Antibody edits against the HMA domain of mercuric reductase

The starting design was an antibody Fv modelled against the heavy-metal-associated (HMA) domain of Pseudomonas fluorescens mercuric reductase.

Target: MTEITVNGMTCTSCATHVKDALEKIPGVNAAVVSYPESRAQVMADTAVSHNQLLAAIAALGYQGS

Starting Fv: VH: EVQLVESGGDLVKPGGSLKLSCAASRFTFSRYSMSWVRQTPDKRLEWVATILGYENITYYPDSVKGRFTISRDNAKNTLYLQMSSLRSEDTAMYYCARFSQMLLDYWGQGTSVTVSS VL: DVVMTQTPLSLPVSLGDQASISCRSSQSHLDSDGSSMVHWYLQKPGQSPKVLMYKISNRASGVSDRFSGSGSGTDFTLKISRVEAEDLGVYFCSQTEEVKTTFGAGTKLELK

Folding the sequences together gives this model.
Amino acid sequence: MTEITVNGMTCTSCATHVKDALEKIPGVNAAVVSYPESRAQVMADTAVSHNQLLAAIAALGYQGS
Amino acid sequence: EVQLVESGGDLVKPGGSLKLSCAASRFTFSRYSMSWVRQTPDKRLEWVATILGYENITYYPDSVKGRFTISRDNAKNTLYLQMSSLRSEDTAMYYCARFSQMLLDYWGQGTSVTVSS
Amino acid sequence: DVVMTQTPLSLPVSLGDQASISCRSSQSHLDSDGSSMVHWYLQKPGQSPKVLMYKISNRASGVSDRFSGSGSGTDFTLKISRVEAEDLGVYFCSQTEEVKTTFGAGTKLELK
């Protein structure tokens, strides 16, 4: 499981869009996203890189780290 | 308040090249994804490029892919658009915009590009 | 590709009128919780576009409560309760689907 800080989310809908985008990545099994905690917890195959997760977050206009 | 200022628009001939700049200030530029959007003479808006605030990953629509290159210099707070193989249909006002929360939330004033023989 | 269709393309009004602008998407824009990234921009004469409404019904900072947005699925509406002179310009709807933004053709709000 990989934990990512996601800045810029302001509502539950923002968190849902981040979750949906992360779960579209081949090899991601599940993502739990919390906007109050600015956090995504991602369960993924070892082939999924941290870089892929951060790029998907930036593609929605949020800031991941 | 976020400030974006475009420059470098010009009159060029078909097949020519041009590089646009966008100076950004009053926000942490390196953390944000940035886009170029153009407005054609009929006033229609079209997204033409995005560069992510992560690893400088880039995206283009098919209409400009292979001809346009978006880039950034985070040390200079500057966004660029290198345009090549220009066509008359590339004639437009080119806007720099910040992409945040799936929204183009701040736009510059634009720079005019005319492609004409 | 998504197509956003705005109607009308031109909307002549008198000051004080109510105004309504429609935007229809070629594809449903619901995410897994039923929300959509549909936005409205206003371009006043001689200016660049500026966010007016975001995520259907949220007003951008400084936008009068005379503006309201509604809609779901493929059909979205922007309403102005009483048109004032500063409201004149071109209104664009848009939909964003990751990095991509698709715009409607615009509706010009102008005086009769």

All structures and binding outcomes here were computational predictions, not experimental measurements. Numbering is sequential along each chain. H: and L: mark the antibody's heavy and light chains, and unprefixed residues belong to the target.

CDR-H2 lay along the target helix carrying Asn51, Ala55 and Ala58, while CDR-H3 covered Leu60 through Tyr62 and CDR-H1 met the strand at Gln63. CDR-L1 faced the helix bearing Ser13, His17 and Asp20, and L:Glu98 formed a salt bridge with Lys24. Each mutant was built on and compared with the incumbent, the best design so far.

1. Changing H:glycine 53 to tyrosine was expected to reduce affinity. Glycine had made no steady contact, whereas the ring packed on Ala58, Tyr62 and Gln63 and hydrogen-bonded to the backbone of Tyr62 and Gly64. However, H:Arg31 and H:Tyr32 stopped packing on Gln63, and H:Ser33 lost its bond to the Ala58 backbone. In these surroundings, the added bulk may have displaced CDR-H1.

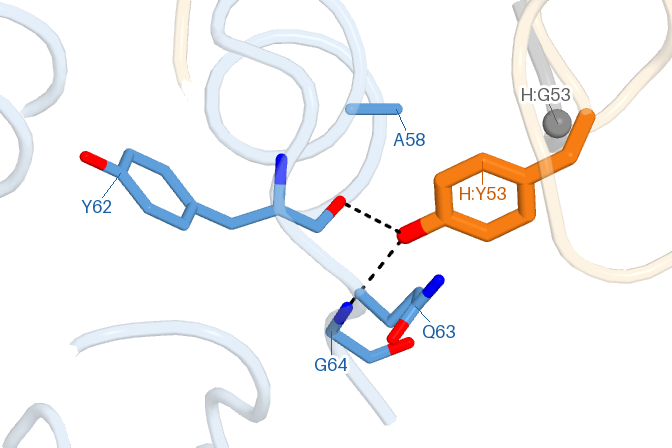
H:glycine 53 to tyrosine near Ala58 and Tyr62 through Gly64, with the old side chain gray, the new one orange and target residues blue. The close-ups each come from a single predicted structure, whose polar contacts are dashed; the text counts only contacts that most of the models share.

2. Pairing H:glycine 53 to tyrosine with H:methionine 102 to glutamine was disfavored by the calculation. The same CDR-H1 contacts disappeared. In CDR-H3, glutamine kept methionine's packing and backbone bond with Leu60 but lost His17.

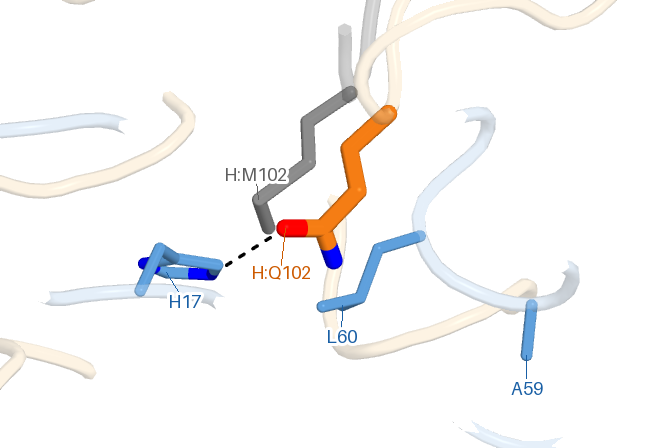
H:methionine 102 to glutamine beside His17, Ala59 and Leu60.

3. H:glutamine 101 to leucine with L:serine 32 to glycine was expected to reduce affinity sharply. No reliable binding pose emerged. Glutamine had hydrogen-bonded to Thr10 and serine to Asp20. Neither replacement has a polar side chain, so either loss might have contributed.

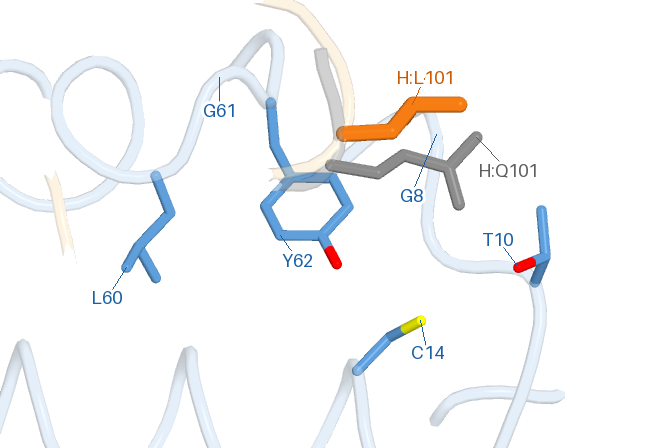
H:glutamine 101 to leucine among Gly8, Thr10, Cys14 and Leu60 through Tyr62.

4. The calculation strongly disfavored H:tyrosine 32 to histidine, H:tyrosine 54 to alanine and H:phenylalanine 99 to asparagine together. The complex could not be placed with confidence. The original rings had covered Gln63, the Asn51 helix and the Leu60/Gly61 patch, respectively, so the combination probably removed too much packing surface.

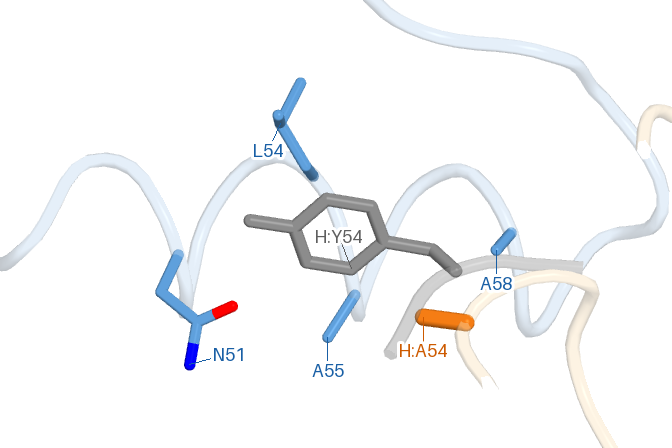
H:tyrosine 54 to alanine, laid onto the incumbent's pose near Asn51, Leu54, Ala55 and Ala58.

5. With H:tyrosine 54 to leucine, H:tyrosine 59 to isoleucine and L:serine 32 to asparagine, expected affinity fell steeply. The pose became uncertain. H:Tyr54 had bonded to Asn51 and L:Ser32 to Asp20, while H:Tyr59 had only grazed Ala59. No single edit could be blamed.

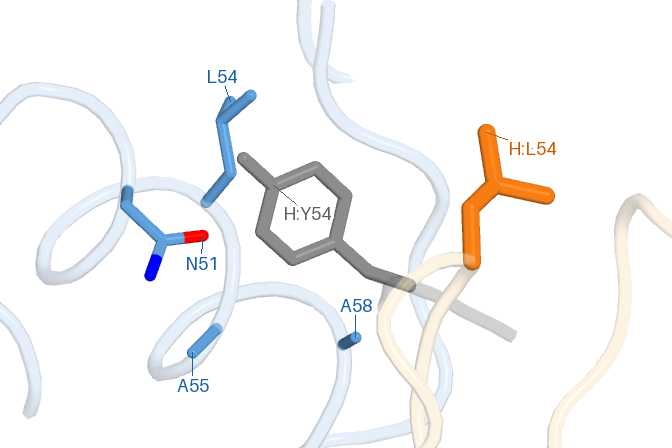
H:tyrosine 54 to leucine, laid onto the incumbent's pose near Asn51, Leu54, Ala55 and Ala58.

6. H:glycine 53 to tyrosine with H:tyrosine 54 to valine was expected to enhance affinity, and became the incumbent. H:Tyr53 again bonded to the Tyr62 and Gly64 backbone, but now CDR-H1 held on, and H:Arg31 gained a bond to the Gly64 backbone. Valine packed on Leu54, Ala55 and Ala58, while H:Glu55 took over Asn51. H:Gln101 lost its Thr10 bond, and some CDR-L1 contacts went too. Since H:Tyr53 alone had been disfavored, a smaller neighbor plausibly let it fit.

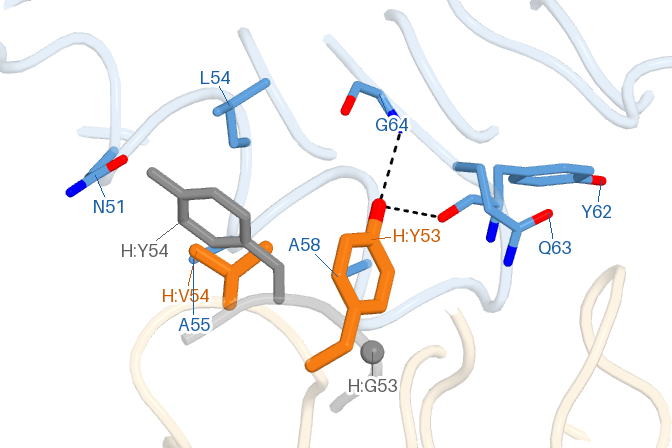
H:tyrosine 54 to valine and H:glycine 53 to tyrosine near Asn51, Leu54, Ala55, Ala58 and Tyr62 through Gly64.

7. H:serine 33 to asparagine, H:leucine 52 to isoleucine and L:serine 35 to glycine left expected affinity about level, so the incumbent stayed. Asparagine preserved the bond to the Ala58 backbone, isoleucine kept Ala55 and Ala59 but lost Ala58, and glycine bonded to Ser13 through its backbone. Despite some lost CDR-H1 contacts, the replacements apparently did similar jobs.

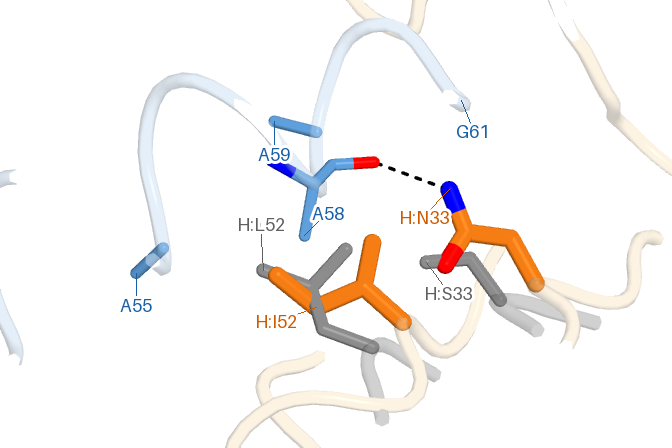
H:leucine 52 to isoleucine and H:serine 33 to asparagine near Ala55, Ala58, Ala59 and Gly61.

8. Combining H:serine 100 to valine, L:methionine 37 to isoleucine and L:isoleucine 56 to threonine was heavily disfavored by the calculation. Locally little changed: valine still brushed Gly61, isoleucine still packed on His17, and L:Thr56 had no steady contact. Elsewhere, H:Arg31 and H:Ser33 lost their bonds to Gly64 and Ala58, and L:Asp31 moved near the like-charged Asp20. The drop may reflect these indirect shifts.

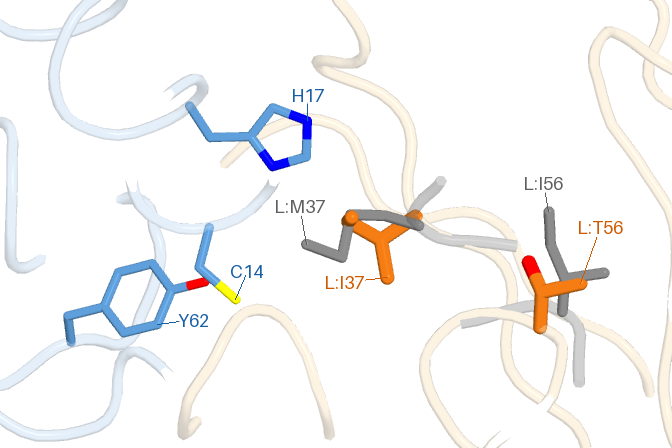
L:methionine 37 to isoleucine and L:isoleucine 56 to threonine with Cys14, His17 and Tyr62.

9. A large loss of affinity was expected from H:tyrosine 32 to histidine, H:serine 33 to arginine and H:tyrosine 53 to glycine. No convincing pose remained. Glycine removed the ring that had reached the Tyr62 and Gly64 backbone, and arginine may have been too long for serine's place against Ala58.

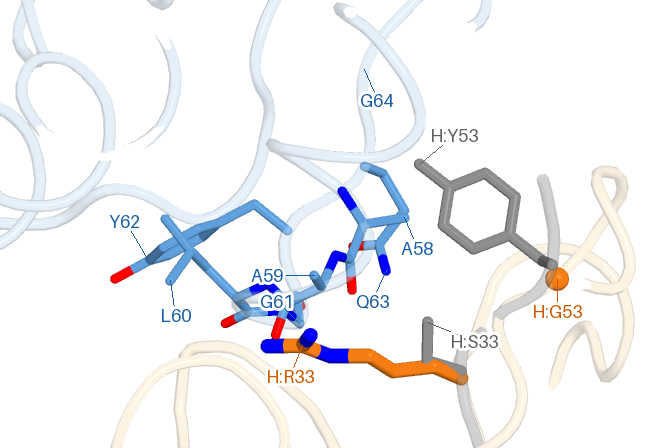
H:tyrosine 53 to glycine and H:serine 33 to arginine, laid onto the incumbent's pose beside Ala58 through Gly64.

10. H:phenylalanine 99 to glycine was strongly disfavored by the calculation. This edit alone left the pose unresolved. The ring had packed on Leu60 and Gly61, and deleting it probably left a cavity at the center of the interface.

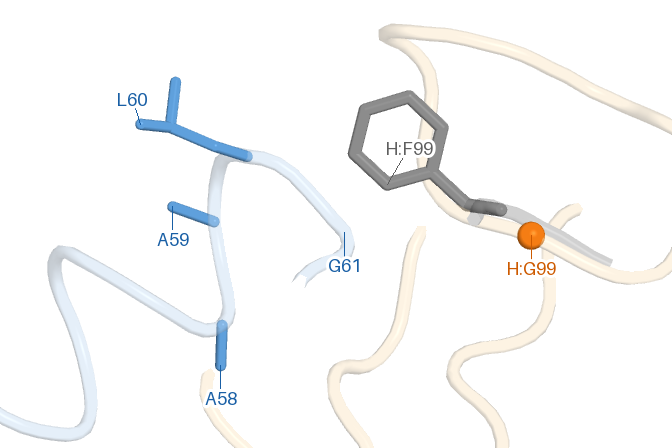
H:phenylalanine 99 to glycine, laid onto the incumbent's pose beside Ala58 through Gly61.

11. The calculation favored H:serine 100 to alanine, which became the incumbent. Both side chains only skimmed Gly61, and H:Tyr53 stopped packing on Gln63, so the contacts did not explain the gain. A small nonpolar residue may simply have suited the CDR-H3 conformation.

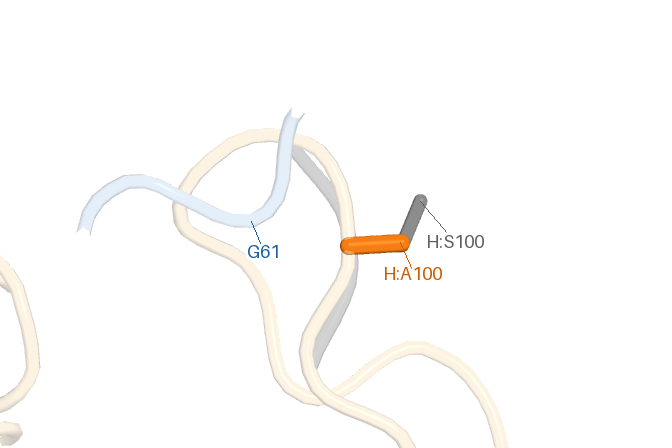
H:serine 100 to alanine beside Gly61.

12. H:isoleucine 57 to leucine, H:methionine 102 to glutamine and L:serine 35 to aspartate were together expected to enhance affinity, and all were carried forward. Glutamine retained methionine's contacts, packed on Tyr62, and added hydrogen bonds to His17 and Tyr62 that it had not made in mutant 2. Where serine had lacked steady contact, L:Asp35 bonded through its backbone to Ser13 and His17. H:Leu57, like isoleucine, hardly reached Ala55. The new polar contacts probably helped, though no edit was isolated.

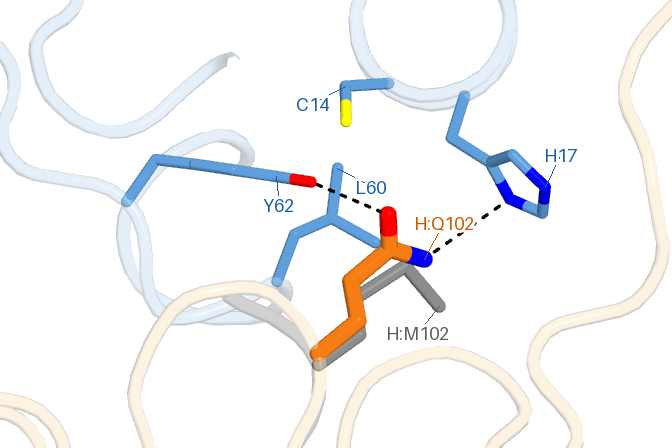
H:methionine 102 to glutamine among Cys14, His17, Leu60 and Tyr62.

13. Changing H:tyrosine 53 to leucine was expected to reduce affinity greatly. The model settled on no dependable pose. Leucine offers a nonpolar surface for Ala58 but lacks tyrosine's reach and hydroxyl, suggesting that the bonds to the Tyr62 and Gly64 backbone mattered.

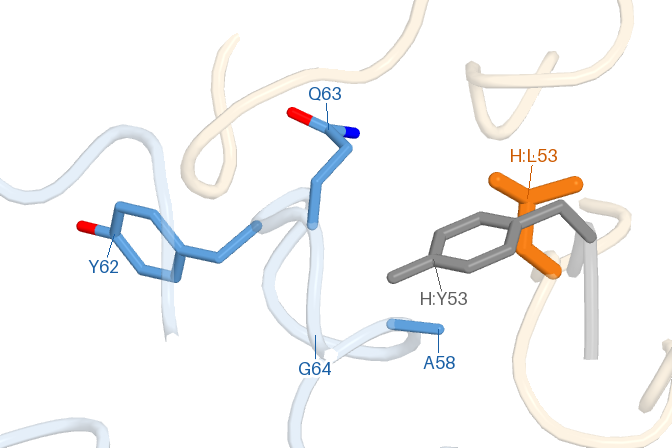
H:tyrosine 53 to leucine, laid onto the incumbent's pose near Ala58 and Tyr62 through Gly64.

14. H:glutamate 55 to proline, L:glycine 34 to serine and L:aspartate 35 to lysine were, as a set, strongly disfavored by the calculation. Confidence in the pose vanished. Proline could not reproduce glutamate's bond to Asn51, and the other edits may have reshaped CDR-L1 where its backbone met Ser13 and His17.

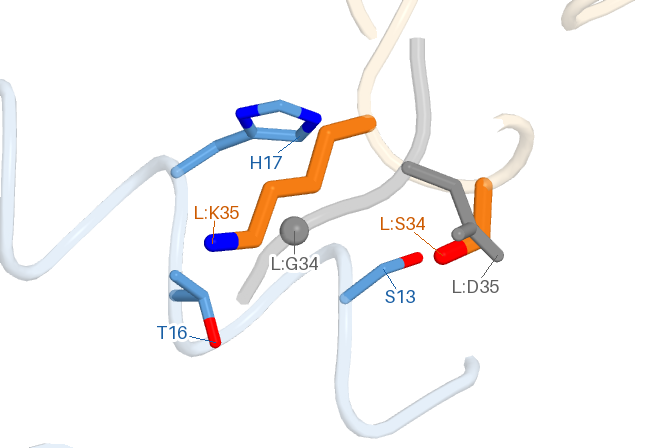
L:aspartate 35 to lysine and L:glycine 34 to serine near Ser13, Thr16 and His17.

15. For H:tyrosine 32 to histidine with H:phenylalanine 99 to arginine, expected affinity was much weaker. No trustworthy pose was found. Arginine likely suited the nonpolar Leu60/Gly61 patch poorly. Histidine, replacing the ring on Gln63, was never tested alone.

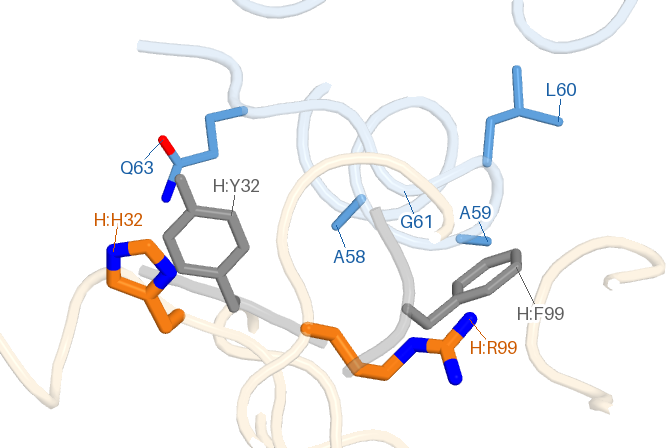
H:phenylalanine 99 to arginine and H:tyrosine 32 to histidine near Ala58 through Gly61 and Gln63.

16. L:methionine 37 to threonine with L:lysine 55 to phenylalanine was neither favored nor disfavored by the calculation, and the incumbent stood. Threonine largely withdrew from His17, while phenylalanine packed there, giving up lysine's contacts with Thr10 and Cys14. H:Gln101 regained its Thr10 bond, so gains and losses seemed to cancel.

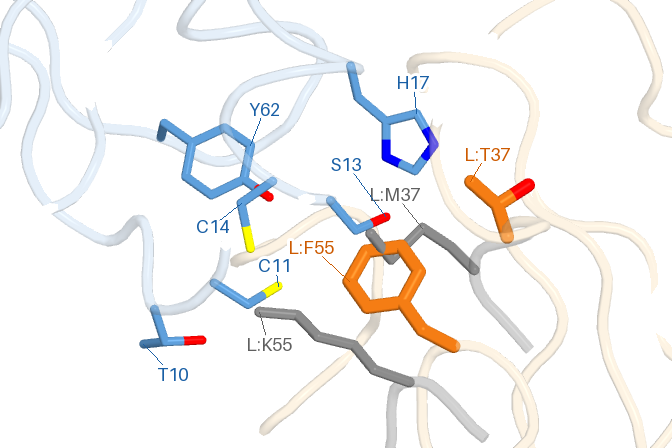
L:lysine 55 to phenylalanine and L:methionine 37 to threonine near Thr10, Cys11, Ser13, Cys14, His17 and Tyr62.

17. H:leucine 52 to arginine was expected to reduce affinity severely. A credible pose was lacking. Leucine had rested on Ala55, Ala58 and Ala59, whose methyl groups presumably offered nothing to a long, charged side chain.

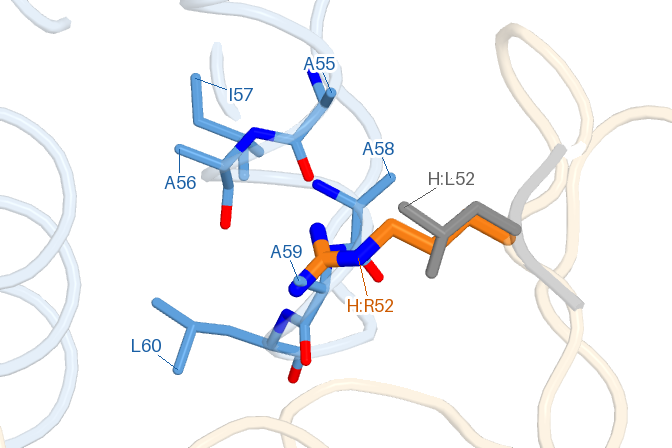
H:leucine 52 to arginine, laid onto the incumbent's pose beside Ala55 through Leu60.

The best design was mutant 12, which had a confidently modelled interface and was strongly favored over the start. It carried H:Tyr53, H:Val54, H:Leu57, H:Ala100, H:Gln102 and L:Asp35.

Final Fv: VH: EVQLVESGGDLVKPGGSLKLSCAASRFTFSRYSMSWVRQTPDKRLEWVATILYVENLTYYPDSVKGRFTISRDNAKNTLYLQMSSLRSEDTAMYYCARFAQQLLDYWGQGTSVTVSS VL: DVVMTQTPLSLPVSLGDQASISCRSSQSHLDSDGDSMVHWYLQKPGQSPKVLMYKISNRASGVSDRFSGSGSGTDFTLKISRVEAEDLGVYFCSQTEEVKTTFGAGTKLELK

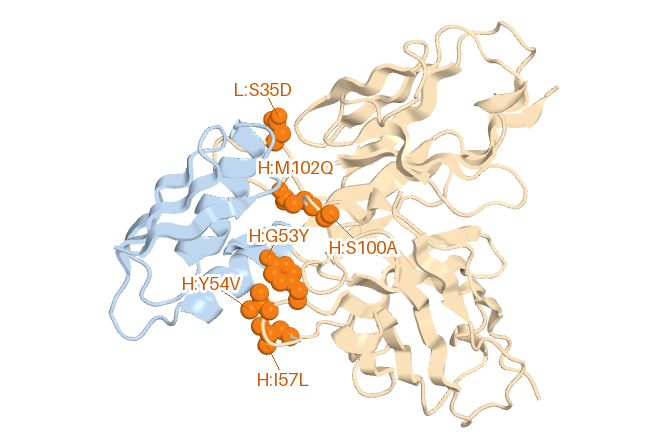
The final complex, with the target pale blue, the antibody pale orange and side chains that differ from the start as orange spheres.

Against this target, the predictions favored nonpolar cover from Ala55 to Gly61: an aliphatic residue at H:52 and phenylalanine at H:99. They favored tyrosine at H:53 to reach the Tyr62 and Gly64 backbone when compact valine sat beside it, and alanine at H:100. Around that core, the best model placed polar partners: H:Gln102 at His17 and Tyr62, H:Glu55 at Asn51, L:Ser32 at Asp20, L:Glu98 at Lys24 and the CDR-L1 backbone at Ser13, although their separate contributions were untested. The predictions argued against arginine on the nonpolar patch, removing the H:99 ring, leucine at H:53, and adjacent tyrosines at H:53 and H:54.